A minibinder against a Bet v I family protein from Salvia

The target is a Bet v I/major latex protein domain-containing protein from Salvia, possibly just one domain of it. The site combines two helical stretches with neighbouring loops and strands. All structures and binding outcomes here are computed, and none comes from an experiment.

Target sequence: MGVIVDEEAITCSIPPARIFKAFIVDSHNLIPKILPTVFKSIEYTSGNGGPGSIKVLSYYEGGEVKTMTHRVDELDEQNLVYKFSILEGANMGIDFESASVVNKVEAGPDGGCIFKSTNTYTTKGDNESAIREGIKKGKESVVGFFQAVVGHLQSNPDAYK

Starting binder, 63 residues: MDKELEKLIKKLKKEAGAPDVEFSEEQLRNFETAMKVFKDASPYMFKEFVKNLKKLLEEKAKQ

Predicted starting complex, target first:
């Protein structure tokens, strides 16, 4: 059992508050609409997005439908911080004992933003190559999701203002 | 519609047995955006996009 901390930062031209509203606060409505080949649905089964809320993601992977369950640990719209834990799915209980994510949106150059994600995993079992590959694929997916939201916001200037 | 996406949907409709499935203009714009983003991200992300679009077509054909 070990601890892996993985960090990602993505810069874009969209203002911080606009990104936070679209990619985080309203993601359960927006993401399945603009990425229907990835997410079949994202739904709160308990709460409405604040701390303690339970979110179930039904998604496509390898041409199959799978599910993942998130618990919201923090939603801070003033400081643009979102924290959540993965409770089920995504190899939880197999390769990972725990997985938590801290998302922070900061001011970037020229009125844009820097989206930062810090992922903390505690590992279960010894399949280090599968664990590393899963983390790599997860990072690539988040970049793709983020860029799709940026594209949507650029094409819809009044959305999430 | 992007010609690459048009060819892909035509191919996948045949493979999925979904010749009569139709998408709105908004849905097609979202597919095009996703395709371009995932192609730029990695070969893996693009392959996933193709597999998952086929599955989505299979599901819609059953409705």

The binder's second helix lies against target residues Lys33 to Val38 and the helix carrying Gly144. Its third helix runs from target Lys137, past Thr37, to the region around Tyr60. Each mutant is made from, and compared with, the best design so far, the baseline.

F38L, in helix 2, is predicted to impair binding. The phenylalanine sits against target Leu35, Val38, Gly144 and Phe145, whereas leucine reaches only Leu35 and Gly144. Binder Met45 picks up Phe145, but contacts elsewhere go, including binder Glu59's salt bridge to target Lys40. Leucine probably underfills this hydrophobic patch.

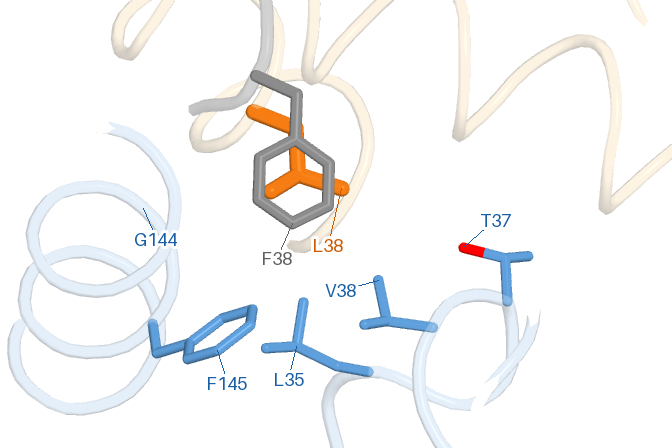
F38L near target Leu35, Val38, Gly144 and Phe145, with the old side chain gray, the new one orange and target residues blue. In every panel, a dashed line is a polar contact in that particular model; the description keeps to bonds found in a majority of the models.

V50I+K51A, in helix 3, is predicted to be neutral. Position 50 makes no lasting target contact with either side chain, and alanine gives up Lys51's contact with target Gly62, apparently at little cost. The baseline stays.

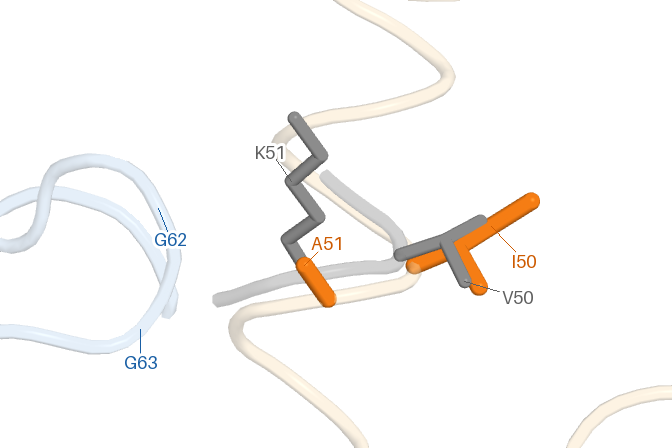
V50I+K51A with target Gly62 and Gly63.

With N52Q, in helix 3, predicted affinity decreases. The asparagine hydrogen-bonds to the target backbone at Thr37, Tyr60 and Gly63. The mutant cannot be placed reliably, so its contacts are unknown, but an extra methylene plausibly puts the amide out of register with these partners.

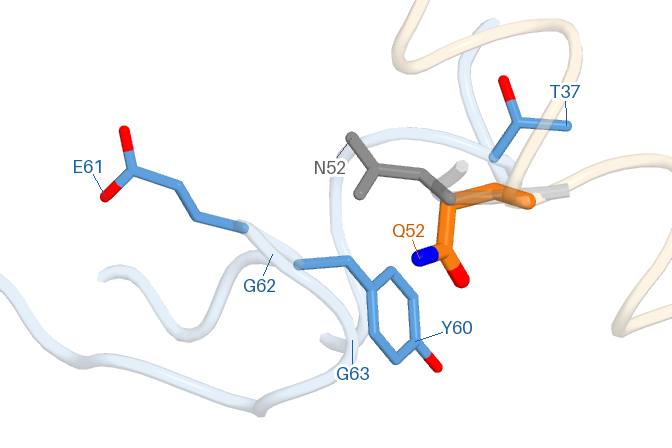
N52Q with target Thr37 and Tyr60 through Gly63.

A34I, in helix 2, is predicted to destabilize the complex. Alanine only grazes target Ile34 and Leu35. Isoleucine presses against target Leu35 and Gly144, while binder Phe38 loses Leu35 and Val38, and binder Asn30 loses its hydrogen bond to the target Lys33 backbone. The added bulk seems to crowd out its neighbours.

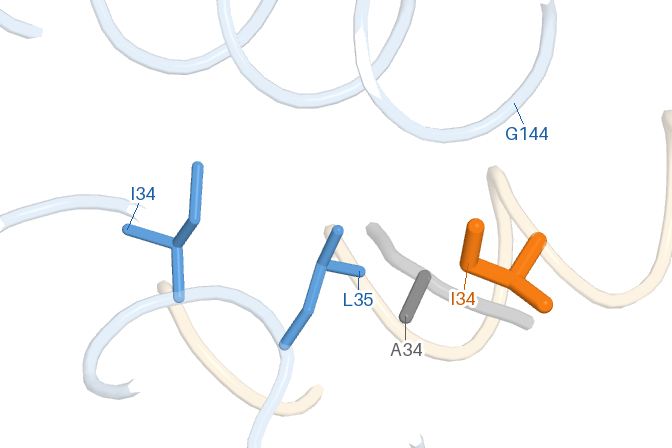
A34I with target Ile34, Leu35 and Gly144.

Y44R, early in helix 3, is predicted to improve binding. Tyrosine simply rests against target Lys137. Arginine keeps that contact, hydrogen-bonds to the Lys137 backbone and forms a salt bridge with target Glu140. A long, positively charged side chain appears to suit this polar end of the site, and the mutant becomes the baseline.

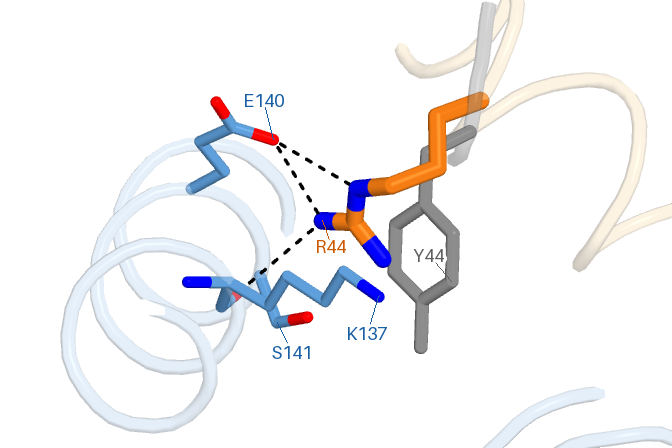
Y44R with target Lys137, Glu140 and Ser141.

N30H+A41Q, both in helix 2, is expected to be a much stronger binder. Histidine trades the hydrogen bond to the target Lys33 backbone for packing against that residue, and keeps target Ile34. Gln41 bonds to the backbone of target Glu140, where alanine had no stable contact. Binder Ser42 also gains a hydrogen bond to Glu140, while binder Asn52 loses its bond to target Thr37. Both swaps are carried forward, and this mutant cannot divide the credit between them.

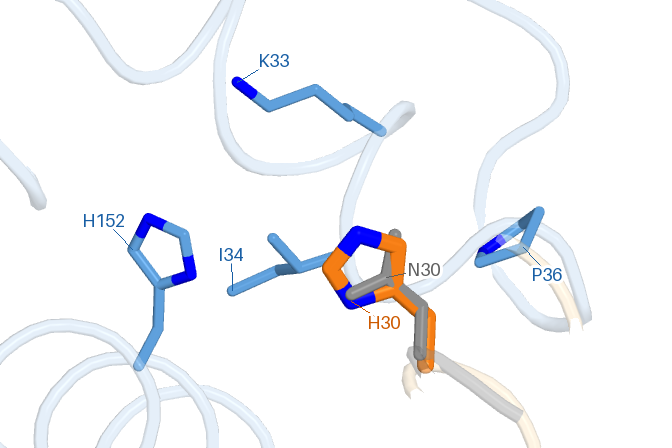
N30H with target Lys33, Ile34, Pro36 and His152.

L53M, in helix 3, leaves predicted affinity essentially unchanged. Methionine lies against target Thr37 as leucine does, so one flexible hydrophobic side chain seems to stand in for the other. Leucine stays.

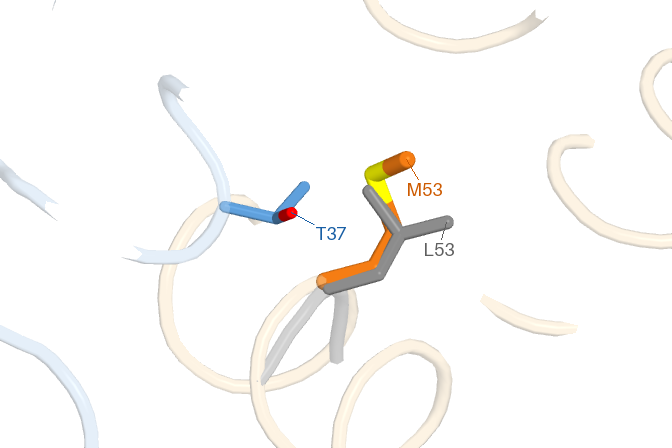
L53M with target Thr37.

F31L, in helix 2, is predicted to stabilize the complex. The ring rests on target Pro36 and Thr37, which leucine only brushes, yet binder Asn52 regains its hydrogen bond to the Thr37 backbone. The smaller side chain may let this target loop settle against helix 3. Leu31 joins the baseline.

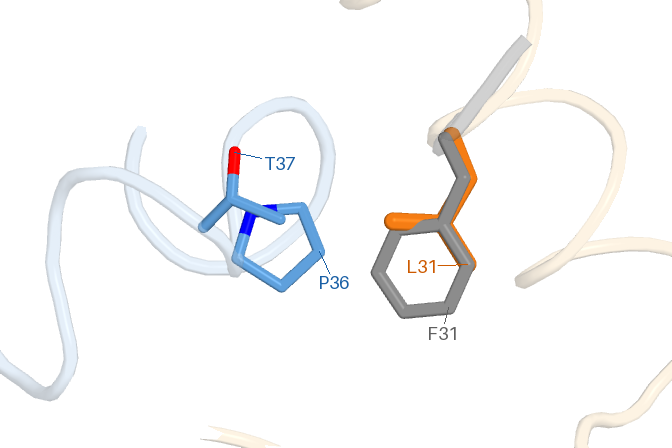
F31L with target Pro36 and Thr37.

K47E, in helix 3, is predicted to be neutral. Neither side chain engages the target persistently, which probably explains why reversing the charge matters so little. The swap is not kept.

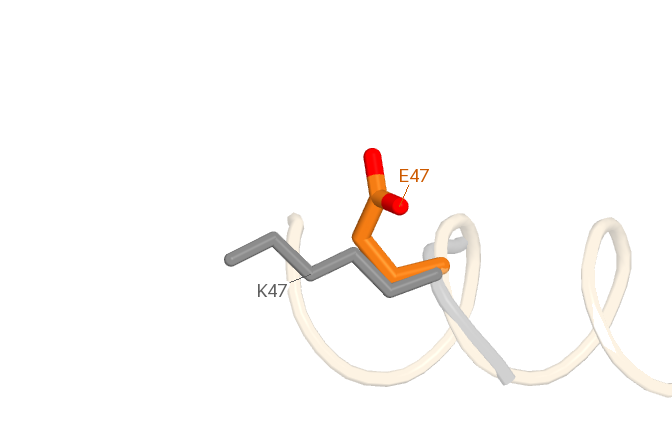
K47E, with no target residue near enough to draw.

For V37L+L56V, in helices 2 and 3, predicted affinity increases. Position 37 moves along the target helix from Gly144 and Gln147 to Gln147 and Ala148, and position 56 leaves target Pro36 and Thr37 for Tyr60. Binder Phe38 loses target Phe145. The repacking may give a better overall fit, though either swap could be responsible. Both enter the baseline.

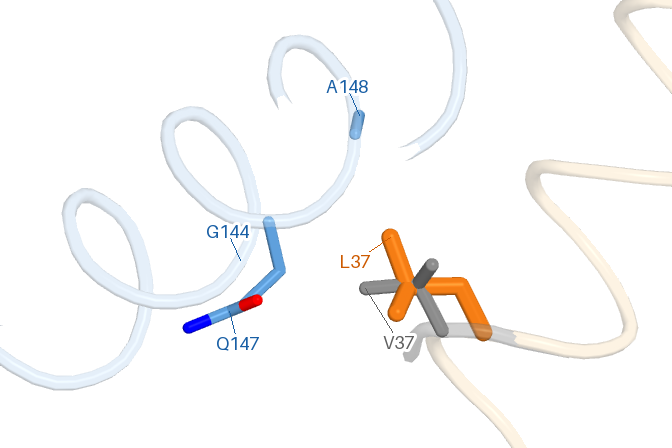
V37L with target Gly144, Gln147 and Ala148.

H30Q+E59F, in helices 2 and 3, is predicted to be deleterious. Gln30 keeps target Ile34 but lets go of Lys33. Phe59 lies against target Lys40, Tyr60 and Val65, but cannot reproduce the glutamate's salt bridge to Lys40 or its hydrogen bond to Tyr60. Those polar losses are a plausible cause, although position 30 may contribute.

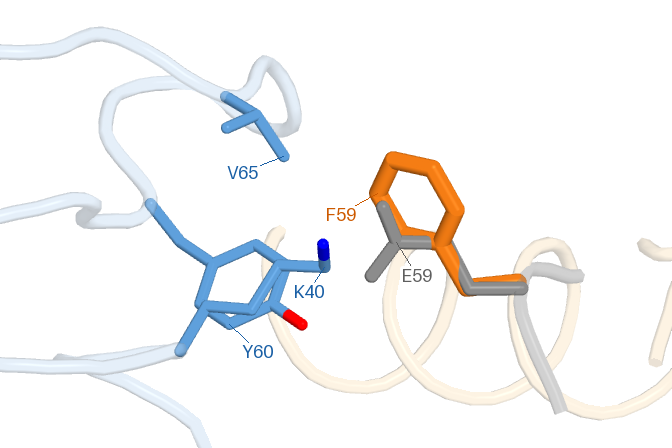
E59F with target Lys40, Tyr60 and Val65.

A34L+F38G, in helix 2, is predicted to destabilize the complex severely. Glycine abandons the ring's contacts with target Leu35, Val38 and Gly144, and Leu34 only skims target Thr37 and Val38. The binder shifts, bringing its Phe23 to target Pro36 and its Glu26 to target His152, while its residues 30, 31 and 37 lose contacts. Removal of an aromatic anchor is a likely reason, perhaps compounded by bulk at 34.

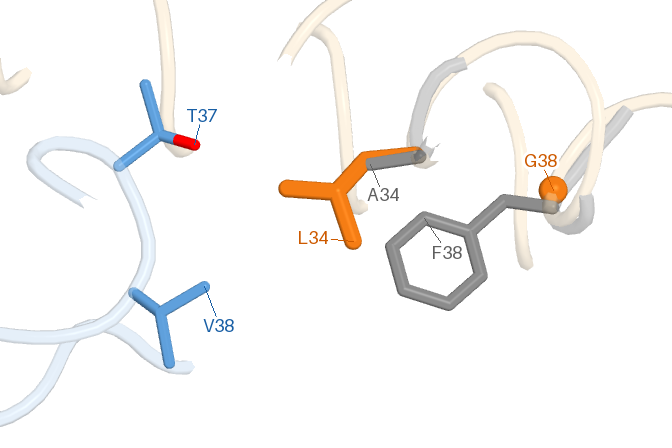
A34L+F38G with target Thr37 and Val38, the old binder overlaid on the new pose.

With L53E, in helix 3, predicted affinity decreases sharply. Leucine covers target Thr37, and no trustworthy arrangement emerges for the mutant. The cost of partly burying a charge is a reasonable guess, with no modelled contacts to confirm it.

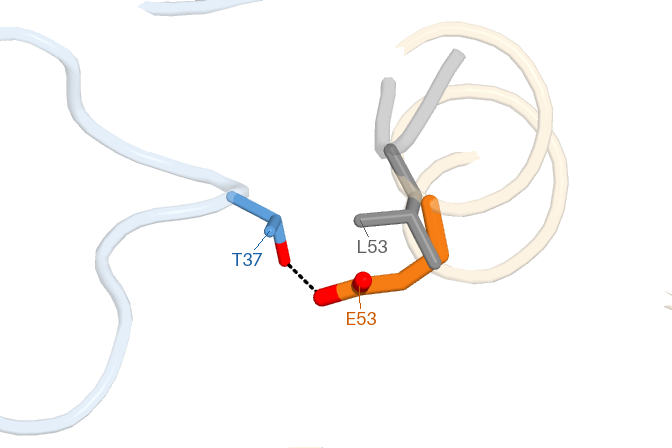
L53E with target Thr37.

L53I+K55R, in helix 3, is expected to be a much weaker binder. Isoleucine still touches target Thr37. Arginine keeps target Tyr60 and Gly63, adds a hydrogen bond to the Gly63 backbone and loses Val65. Binder Leu31 also parts from target Pro36, and binder Glu48 from target Glu61. These modest changes do not readily explain so large a drop, and neither swap can be singled out.

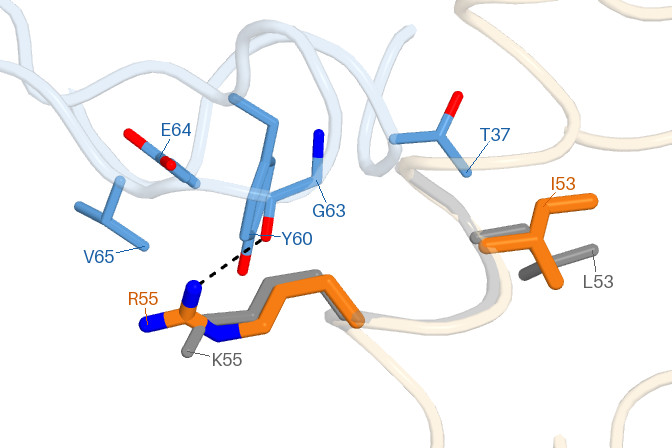
L53I+K55R with target Thr37, Tyr60, Gly63 and Val65.

Q41L, in helix 2, makes no appreciable difference to predicted binding. Leucine forfeits the hydrogen bond to the target Glu140 backbone and only lightly touches Glu140, Val143, Gly144 and Gln147. That bond therefore looks dispensable, or at least replaceable. The baseline keeps glutamine.

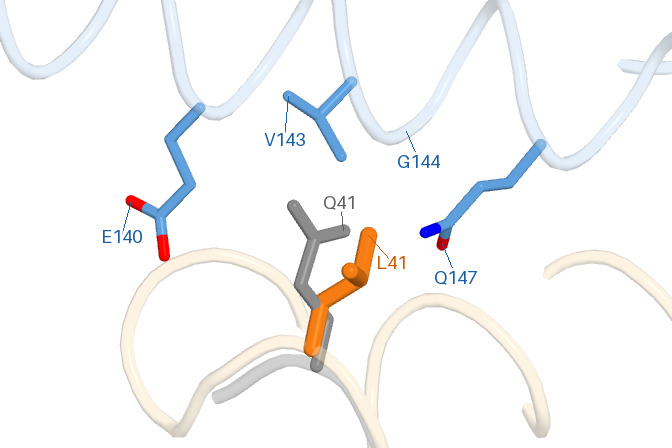
Q41L with target Glu140, Val143, Gly144 and Gln147.

F49N+E59Q, in helix 3, is predicted to impair binding. Asn49 stays against target Thr37 and adds a hydrogen bond to it, but offers far less nonpolar surface than the ring. Gln59 retains the hydrogen bond to target Tyr60 while losing the Lys40 salt bridge and the packing against both. Either loss could account for the outcome.

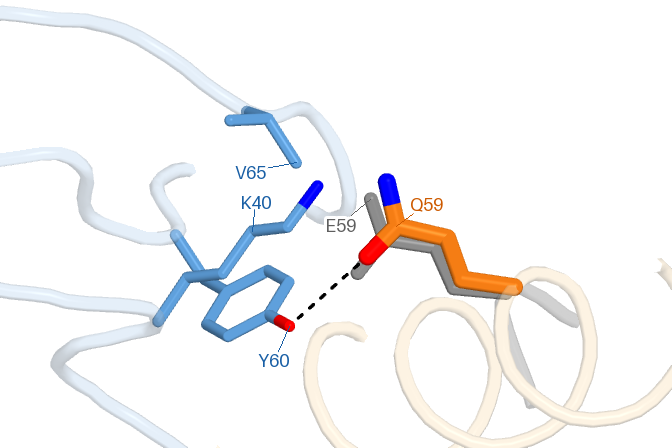
E59Q with target Lys40, Tyr60 and Val65.

The best design is N30H+F31L+V37L+A41Q+Y44R+L56V. It is expected to be a much stronger binder than the starting design, and its interface is modelled with confidence.

Final binder: MDKELEKLIKKLKKEAGAPDVEFSEEQLRHLETAMKLFKDQSPRMFKEFVKNLKKVLEEKAKQ

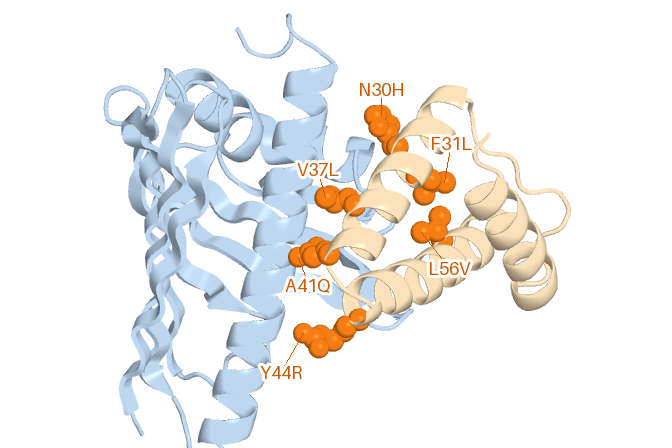
The final complex, with the target pale blue, the binder pale orange and side chains that differ from the start as orange spheres.

On binder helix 2, the predictions favor an aromatic Phe38 against target Leu35, Val38 and Gly144, with a small alanine beside it at 34 and leucine in preference to phenylalanine at 31. On helix 3, they favor Asn52 for bonding to the target backbone, and leucine or methionine at 53 over target Thr37. At the ends of the site they favor complementary charges: Arg44 facing target Glu140 and, on evidence from paired swaps only, Glu59 facing target Lys40. Binder His30, Leu37, Phe49 and Val56 likewise have support only from paired swaps, while position 41 accepts glutamine or leucine, and 47, 50 and 51 tolerate the changes tried. The predictions argue against shrinking binder residue 38, enlarging 34, lengthening 52, placing an acid at 53, or combining Ile53 with Arg55.